The target is a DUF3168 domain-containing protein, with this sequence: MTDLIKYVDKFLKDIFEPYEADVYYQEADKEVIKLPYVVYDSQSDAISRVREDFVFTVHIWGHEADILIRDEASQKIKDYIKDGTLKTQCVPMTIAVDFIGRSDVPVEDQQIRVKEVRFRVRYYDM

The starting binder is a nanobody, numbered sequentially along its chain: DVQLVESGGGVVQPGGSLRLSCVASGYTGSFGYMGWYRQAPGKEREKVAHIYSNGYTYYADSAKGRFTISRDESKNTVYLQMNSLRPEDTAAYYCRAFVLKEWKAYWGQGTLVTVSS

The two are predicted to dock like this:
């Protein structure tokens, strides 16, 4: 369980390093927060005795000026899911990863843009 | 390969001005941003200013009001105009460019700025 969060945390931090966006699990550190930053969380469901599904929700916070960077970041997440990068990083865990989707999240400050990316990790505890 | 070459560093007295240049070559596609960082002896490298592909600029608090970042798209060059220089501005100044489609940031070799009487 906690090992999956550590792997996903590293996966996201590696992706966002060139953009210099800090990555936070569950909540950003309000005292040092600066744009751009990423906040992610997960929810899980036990599907069977041997399968648990984790849905990760990633929010990429940035200034409107860098929307093209956030669009490309969402694509990198999708591409790395599809090419097996996350699955490979999670060895020896037995997982399959599905991209769910992406969308823009409305926020009140017109200079701020939030991109949401969602993906599922199907974990098999066998 | 992508190369960033800085120039314009030197020695100036307090209150003086310098203009740094960073010329980018060897890349295809667009950059997400280009910017300037600096590292004083014994300190961590810090962001000074960024310019985004749409022309928006971002400045660290230490640079606001004294430094101006700009870009000449026809020459693939970003500039940092530094005015009212102070001894604490003494550092190696580095250009960084984020090439969007490569999803990769590149660094220049740096140019030294020394502010002393």
């Amino acid at each position: 369980m906690t090992d999956l969060i550590k792997y996903v945390d590293k996966f996201l931090k590696d992706i966002f390093e060139p953009y210099e966006a800090d990555v936070y699990y569950q909540e950003a550190d309000k005292e040092v927060i600066k744009l751009p930053y990423v906040v992610y969380d997960s929810q899980s469901d036990a599907i069977s005795r041997v399968r648990e599904d984790f849905v990760f929700t990633v929010h990429i916070w940035g200034h409107e000026a860098d929307i093209l960077i956030r669009d490309e970041a969402s694509q990198k997440i999708k591409d790395y899911i599809k090419d097996g990068t996350l699955k490979t990083q999670c060895v020896p865990m037995t997982i399959a990863v599905d991209f769910i989707g992406r969308s823009d999240v409305p926020v009140e400050d017109q200079q701020i843009r939030v991109k949401e990316v969602r993906f599922r990790v199907r974990y098999y505890d066998m | 390969d992508v190369q960033l070459v800085e120039s314009g560093g030197g020695v100036v007295q307090p209150g003086g001005s310098l203009r740094l240049s960073c010329v980018a070559s060897g890349y295809t596609g667009s950059f997400g941003y280009m910017g300037w960082y600096r590292q004083a002896p014994g300190k961590e490298r810090e962001k000074v200013a960024h310019i985004y592909s749409n022309g928006y600029t971002y400045y660290a608090d230490s640079a606001k009001g004294r430094f101006t970042i700009s870009r000449d798209e026809s020459k693939n060059t970003v500039y940092l105009q530094m005015n009212s220089l102070r001894p604490e501005d003494t550092a190696a100044y580095y250009c960084r460019a984020f090439v969007l489609k490569e999803w990769k940031a590149y660094w220049g070799q740096g140019t030294l700025v020394t502010v002393s009487s």

All structures and binding outcomes described here were computed, and none was measured.

## Round 1: R96→K

The binder's R96, in CDR3, formed salt bridges with target E17 and E20 and also lay against E20. With R96→K, predicted target engagement was comparable to that of the starting design, which remained the working design. Lysine kept the salt bridge to E20 but lost the one to E17, suggesting that a positive charge within reach of E20 did most of the work.

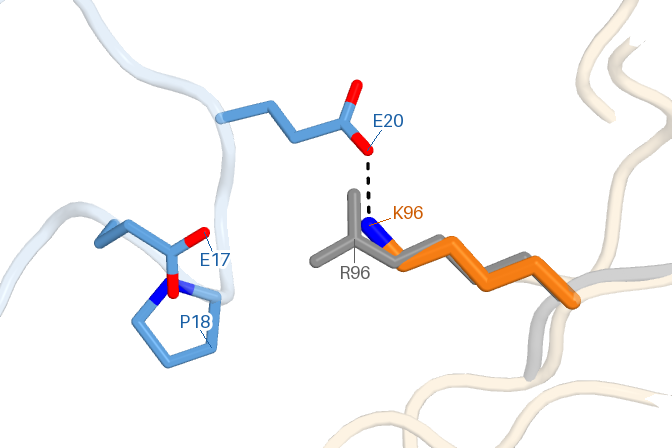
R96→K near target E17, P18 and E20, with the old side chain in gray, the new one in orange and target residues in blue. Dashes in these pictures mark polar contacts in a single prediction; some don't hold up in repeat predictions, and the text doesn't count them.

## Round 2: F98→L + E102→L

In CDR3, F98 rested against target P18 and I69, while E102 made no consistent contact. The F98→L + E102→L form was predicted to grip the target more tightly and became the working design.

L98 touched only I69, and L102 stayed clear of the target. The binder's W103 gained contacts with target P18 and Y19, although its K101 lost a salt bridge to target E72. The smaller residue at 98 may have let the tryptophan settle in, but this round alone could not separate the two substitutions.

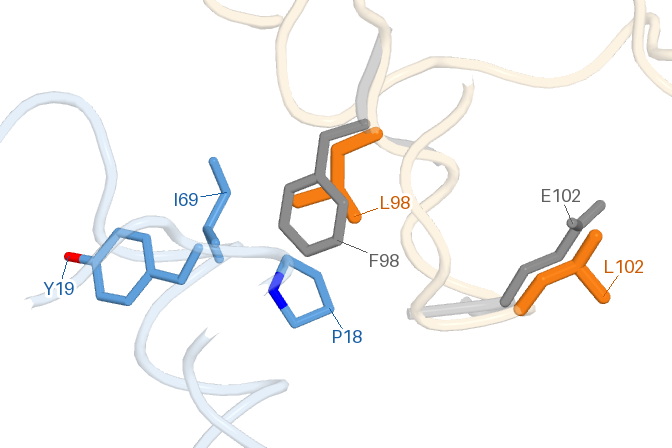
F98→L + E102→L, shown with target P18, Y19 and I69.

## Round 3: L98→T

The binder's L98 made a hydrophobic contact with I69, on a target helix. L98→T gave a far worse predicted binder and was dropped. The variant could not be placed on the target with confidence. Threonine is shorter, polar and branched at the β-carbon, so it probably could not cover I69 as leucine had.

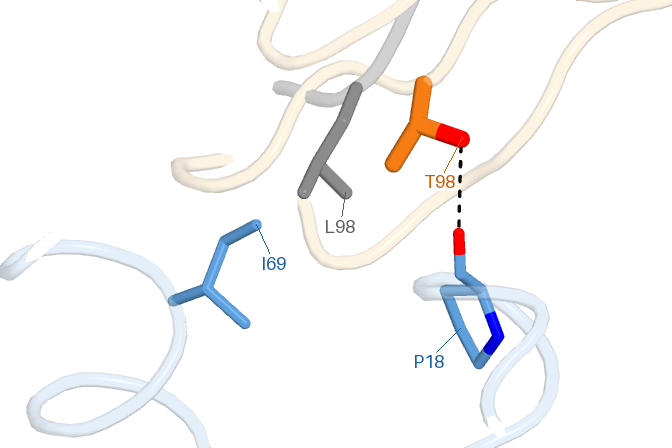
L98→T beside target P18 and I69.

## Round 4: L100→V + W103→F

In CDR3, L100 lay against target I69 and E72. W103 donated a hydrogen bond to the backbone of target I15 and touched P18, Y19, I69, E72, A73 and K76, spanning two helices. In terms of predicted binding, L100→V + W103→F was a large step backward and was not kept.

No reliable bound arrangement emerged. Both substitutions removed hydrophobic bulk, and phenylalanine lacks the indole NH needed for the hydrogen bond. Either substitution could have contributed.

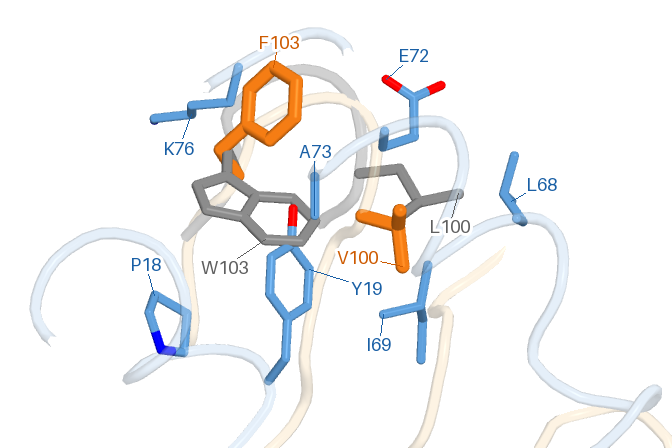
L100→V + W103→F among target P18, Y19, L68, I69, E72, A73 and K76.

## Round 5: N54→A

In the working design, N54 of CDR2 was hydrogen-bonded to the backbone of A65, in a target loop. After N54→A, modelled engagement was about the same, and asparagine was retained. Alanine only grazed A65 and had no side-chain group for hydrogen bonding. The bond therefore seemed to be worth little, perhaps because water could satisfy the same backbone group.

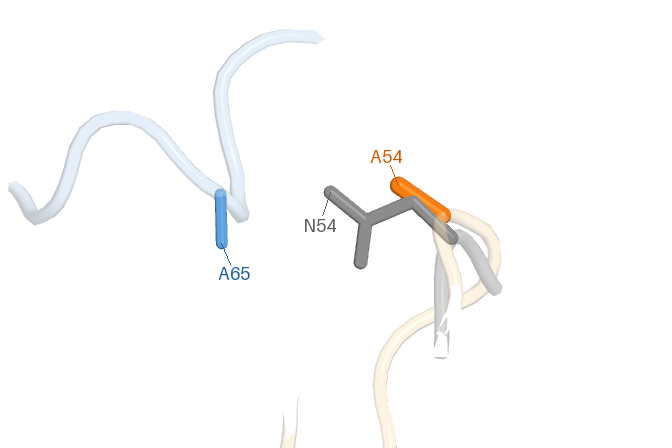
N54→A next to target A65.

## Round 6: L98→Y + W103→Q

The binder's L98 touched target I69, and its W103 bridged the target helices while bonding to the I15 backbone. The L98→Y + W103→Q form was expected to hold the target far less tightly and was set aside.

Its position on the target was too uncertain to assign contacts. Glutamine can donate a hydrogen bond but cannot replace the indole's broad face, and tyrosine may have crowded the space at 98. The two effects could not be told apart.

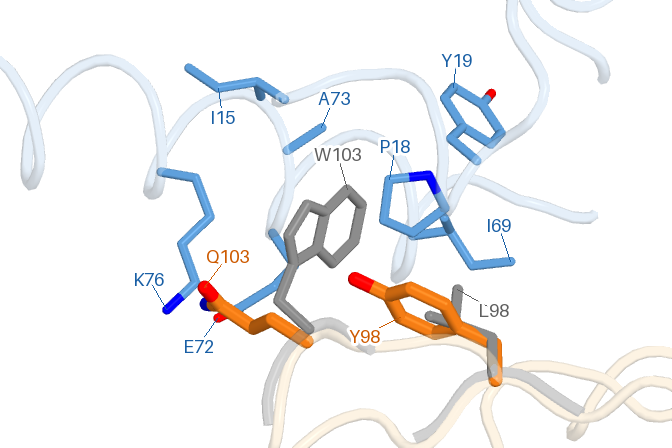
L98→Y + W103→Q laid onto the earlier design's pose, with target I15, P18, Y19, I69, E72, A73 and K76.

## Round 7: R96→V

The binder's R96 paired its charge with target E17 and E20. R96→V made for a worse predicted binder, so arginine stayed. Valine had no lasting contact with the target, and the bond from the binder's N54 to target A65 also disappeared. Since lysine had been tolerated, the likely cause was the loss of a long, positively charged side chain facing these glutamates.

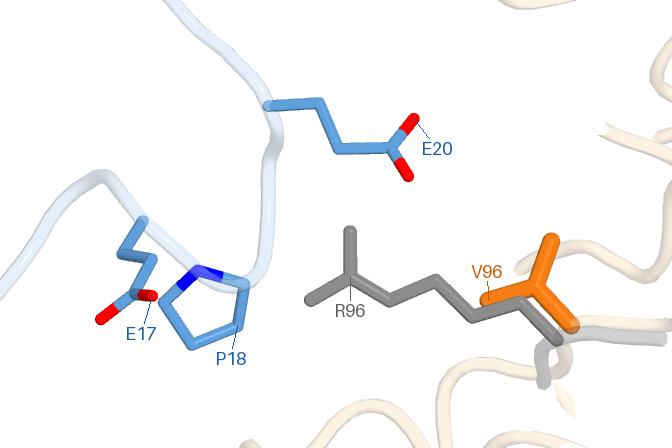
R96→V near target E17, P18 and E20.

## Round 8: K101→E + L102→E

Neither K101 nor L102 of CDR3 contacted the target consistently in the working design. For predicted binding, K101→E + L102→E was neither a gain nor a loss, and the pair was not adopted.

E101 brushed target E72 and K76, while E102 remained out of contact. Tolerance of two added acidic groups suggested that these positions mostly faced solvent. It also hinted that leucine at 102 had contributed little in round 2.

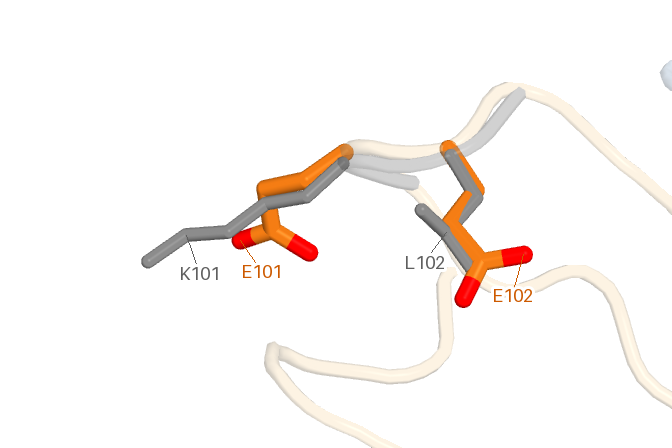
K101→E + L102→E, with no target residue close enough to be drawn.

## Round 9: Y56→A + L100→F

Y56 of CDR2 leaned on target H63 and A65, and L100 of CDR3 on target I69 and E72. With Y56→A + L100→F, computed engagement fell sharply, and the working design stood.

The prediction did not settle on a trustworthy complex. Alanine removed the ring that had covered H63, while phenylalanine placed a larger, rigid group against the target helix. Lost contact, crowding or both might have been responsible.

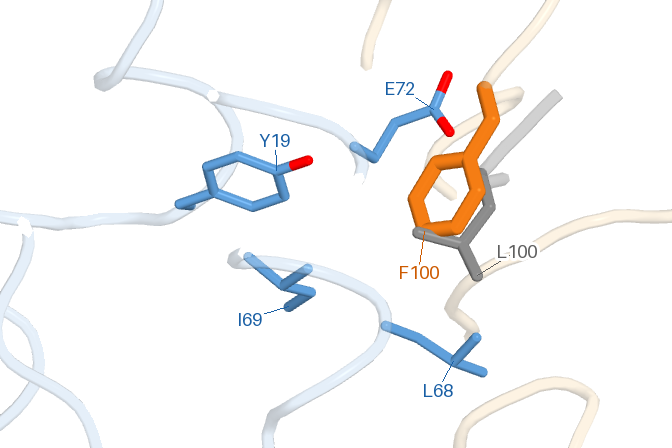
The L100→F substitution beside target Y19, L68, I69 and E72.

## Round 10: L98→F

L98→F returned the starting residue to a binder position where leucine touched target I69, leaving L102 in place. This form was predicted to grip less tightly, and leucine was kept.

F98 reached both P18 and I69 on the target, but the binder's W103 lost its contact with P18. This comparison isolated position 98 and supported crediting F98→L for the gain in round 2. The phenyl ring apparently competed with the tryptophan for P18, so a residue that touched more of the target did not make a better predicted interface.

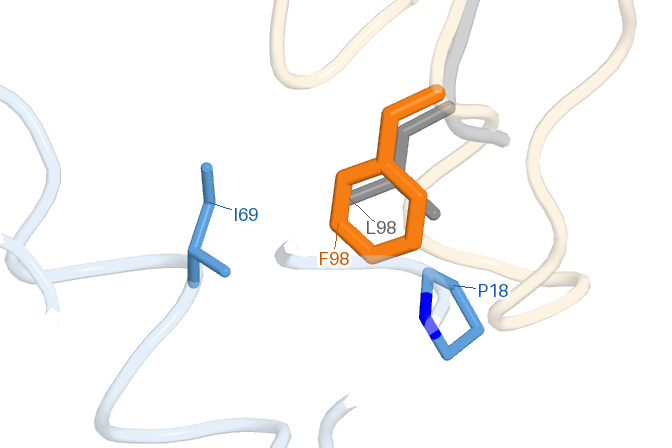
L98→F beside target P18 and I69.

## Round 11: Y56→F

The binder's Y56 sat against target H63, on a strand, and the nearby A65. Y56→F brought no appreciable change in predicted binding and was not carried forward. Phenylalanine preserved the same contacts, which implied that the ring supplied them and the hydroxyl was dispensable.

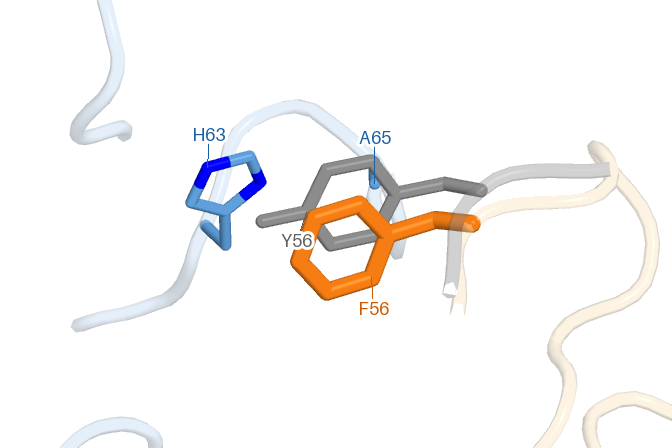
Y56→F against target H63 and A65.

## Round 12: G32→P + L100→V

G32 of CDR1 made only glancing contact with target I69, and L100 of CDR3 rested on target I69 and E72. In modelled binding, G32→P + L100→V was a step backward, and both were discarded.

V100 still touched I69 and E72, but P32 had no persistent contact. The binder also lost the hydrogen bonds from Y33 and N54 to the backbones of target P18 and A65, respectively, and the contact between Y52 and target I69. Proline's constrained backbone may have shifted CDR1 and its neighbors, though the shorter valine could also have changed how the binder sat. That a complex formed with V100 hinted that W103→F had mattered in round 4.

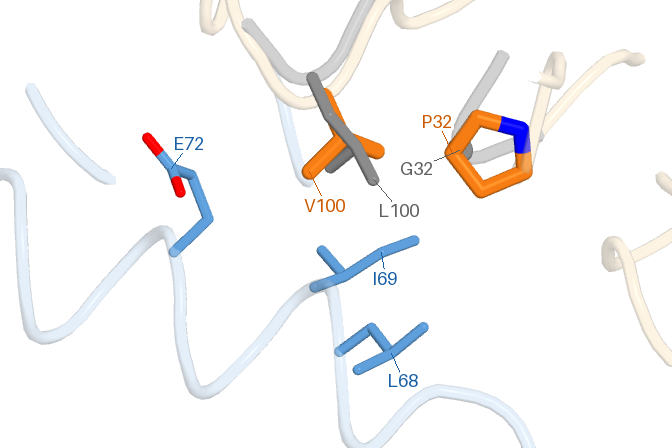
G32→P + L100→V, shown with target L68, I69 and E72.

## Round 13: L100→H

The binder's L100 covered target I69 and part of E72. L100→H greatly reduced predicted engagement and was rejected. No dependable binding mode was found. Although histidine might in principle interact with a glutamate, its flat, polar ring was probably a poor replacement for leucine against the hydrocarbon side chain of I69.

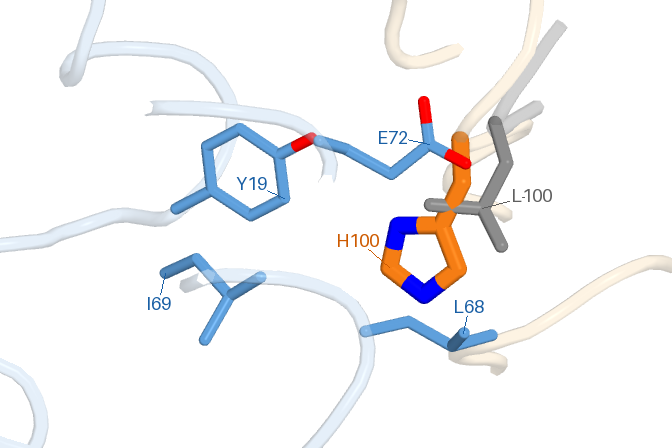
L100→H among target Y19, L68, I69 and E72.

## Round 14: L98→I

L98→I exchanged the binder's leucine, which contacted target I69, for its isomer. The resulting form was expected to bind much less tightly, and the working design was unchanged.

The variant had no well-defined placement on the target. Because size and hydrophobicity were preserved, shape was the likely problem. Isoleucine, like threonine, branches next to the backbone, whereas leucine and phenylalanine branch one carbon farther out.

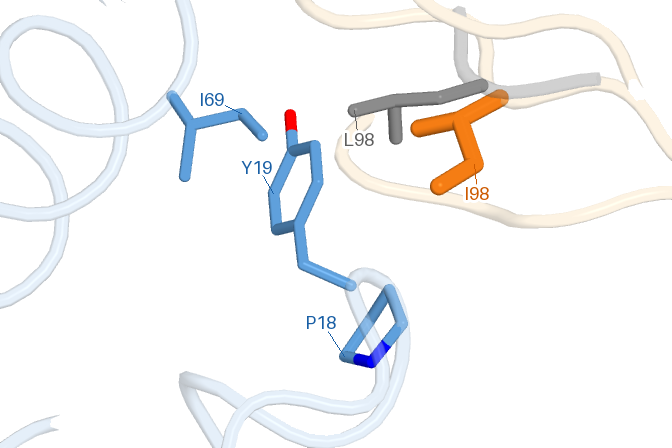
L98→I near target P18, Y19 and I69.

## Round 15: V99→A

V99 lay between L98 and L100 in CDR3 and had no regular contact with the target. V99→A yielded a better predicted binder and became the working design.

A99 did not engage the target either. Elsewhere, the binder's K101 regained its salt bridge to target E72, and Y52 gained a contact with target A65. Framework residue Y37 no longer lay against target E20 but kept its hydrogen bond to it. The effect seemed indirect: removing a β-branched side chain may have let CDR3 take a better-fitting shape.

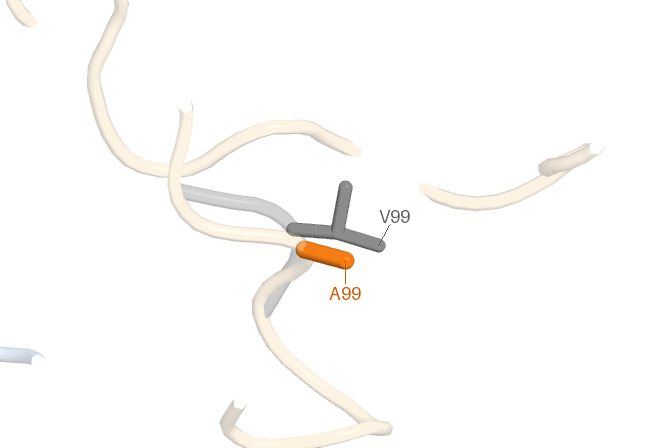
V99→A, with no target residue near enough to be shown.

## Round 16: L98→F

L98→F was tried with A99 now beside it, again replacing a binder leucine that touched target I69. In terms of predicted binding it was a setback, and L98 remained.

F98 contacted target P18 and I69. The binder's W103 picked up a contact with target I15 but again lost P18, while its Y33 lost target I69 and its Y52 lost target A65. The recurrence in a second background strengthened the inference that a ring at 98 interfered with neighboring contacts.

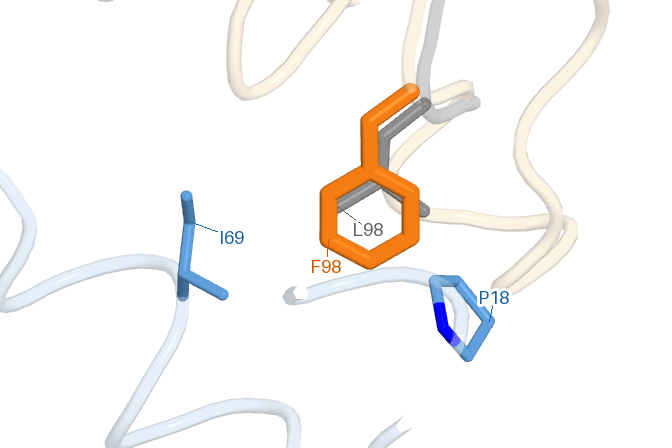
L98→F in the A99 background, with target P18 and I69.

## Round 17: R96→W

The binder's R96 still formed salt bridges with target E17 and E20. With R96→W, predicted engagement was far below that of the working design, so the substitution was dropped. No credible docked structure was obtained. Tryptophan removed the charge, as valine had, and its bulk may additionally have obstructed the approach to the glutamates.

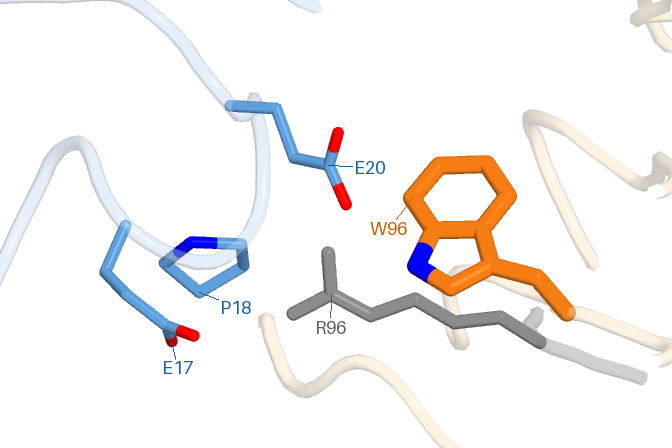
R96→W near target E17, P18 and E20.

## Round 18: Y52→W

Y52 of CDR2 lay across target A65, D66 and I69. The Y52→W form was predicted to hold the target less tightly and was not kept.

W52 touched only D66. The binder's N54 gained a nonpolar contact with target A65, but its Y33 lost contact with target I69. The larger ring system probably could not sit where tyrosine had, leaving I69 less well covered.

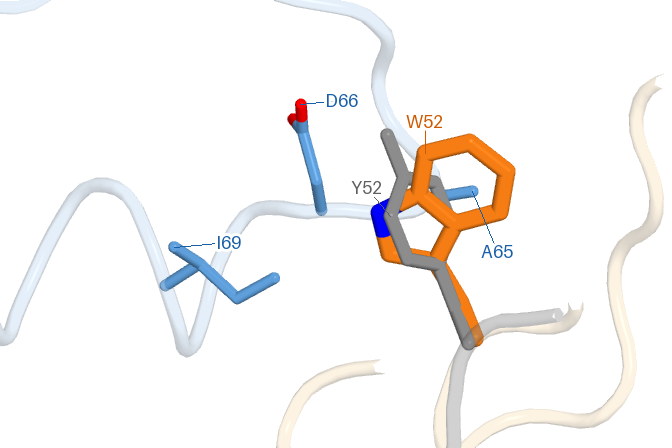
Y52→W beside target A65, D66 and I69.

## The resulting design and the target's preferences

The best design overall carried F98→L + E102→L from round 2 and V99→A from round 15. It was predicted to bind far better than the starting nanobody, with moderate confidence in the modelled interface.

Its sequence was: DVQLVESGGGVVQPGGSLRLSCVASGYTGSFGYMGWYRQAPGKEREKVAHIYSNGYTYYADSAKGRFTISRDESKNTVYLQMNSLRPEDTAAYYCRALALKLWKAYWGQGTLVTVSS

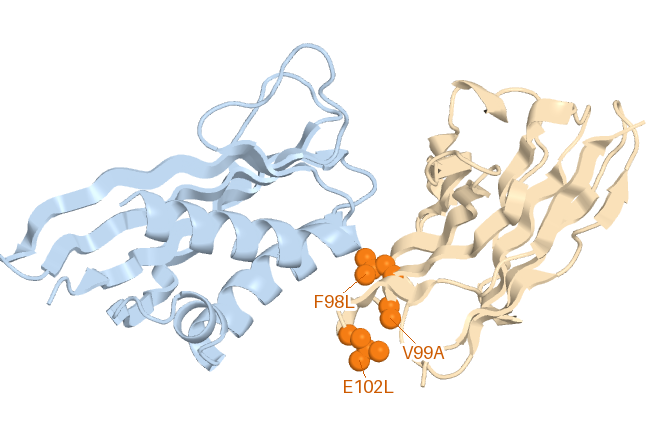
The whole final complex, with the target in pale blue, the binder in pale orange and side chains that differ from the start as orange spheres.

The predictions favor a closely fitted hydrophobic surface around target I69, supplied by the binder's Y33, Y52, L98 and L100. Leucine was preferred at 98 and was never bettered at 100. Tryptophan is favored at 103, where it spanned two target helices and bonded to the I15 backbone, although it was only ever replaced alongside another substitution. Alanine at 99 appeared to help indirectly.

Facing target E17 and E20, the predictions favor a long, positive side chain at binder position 96, either arginine or lysine. Framework residues Y37 and K47 also engaged E20 but were not varied. Tyrosine and phenylalanine served equally at binder position 56, against target H63 and A65, while positions 54, 101 and 102 tolerated the replacements tried.

The predictions argue against β-branched or aromatic residues at binder position 98, histidine at 100, uncharged hydrophobic residues at 96 and tryptophan at 52. Proline at 32, alanine at 56, and valine or phenylalanine at 100 are also best treated with caution, though they were seen only in pairs of substitutions.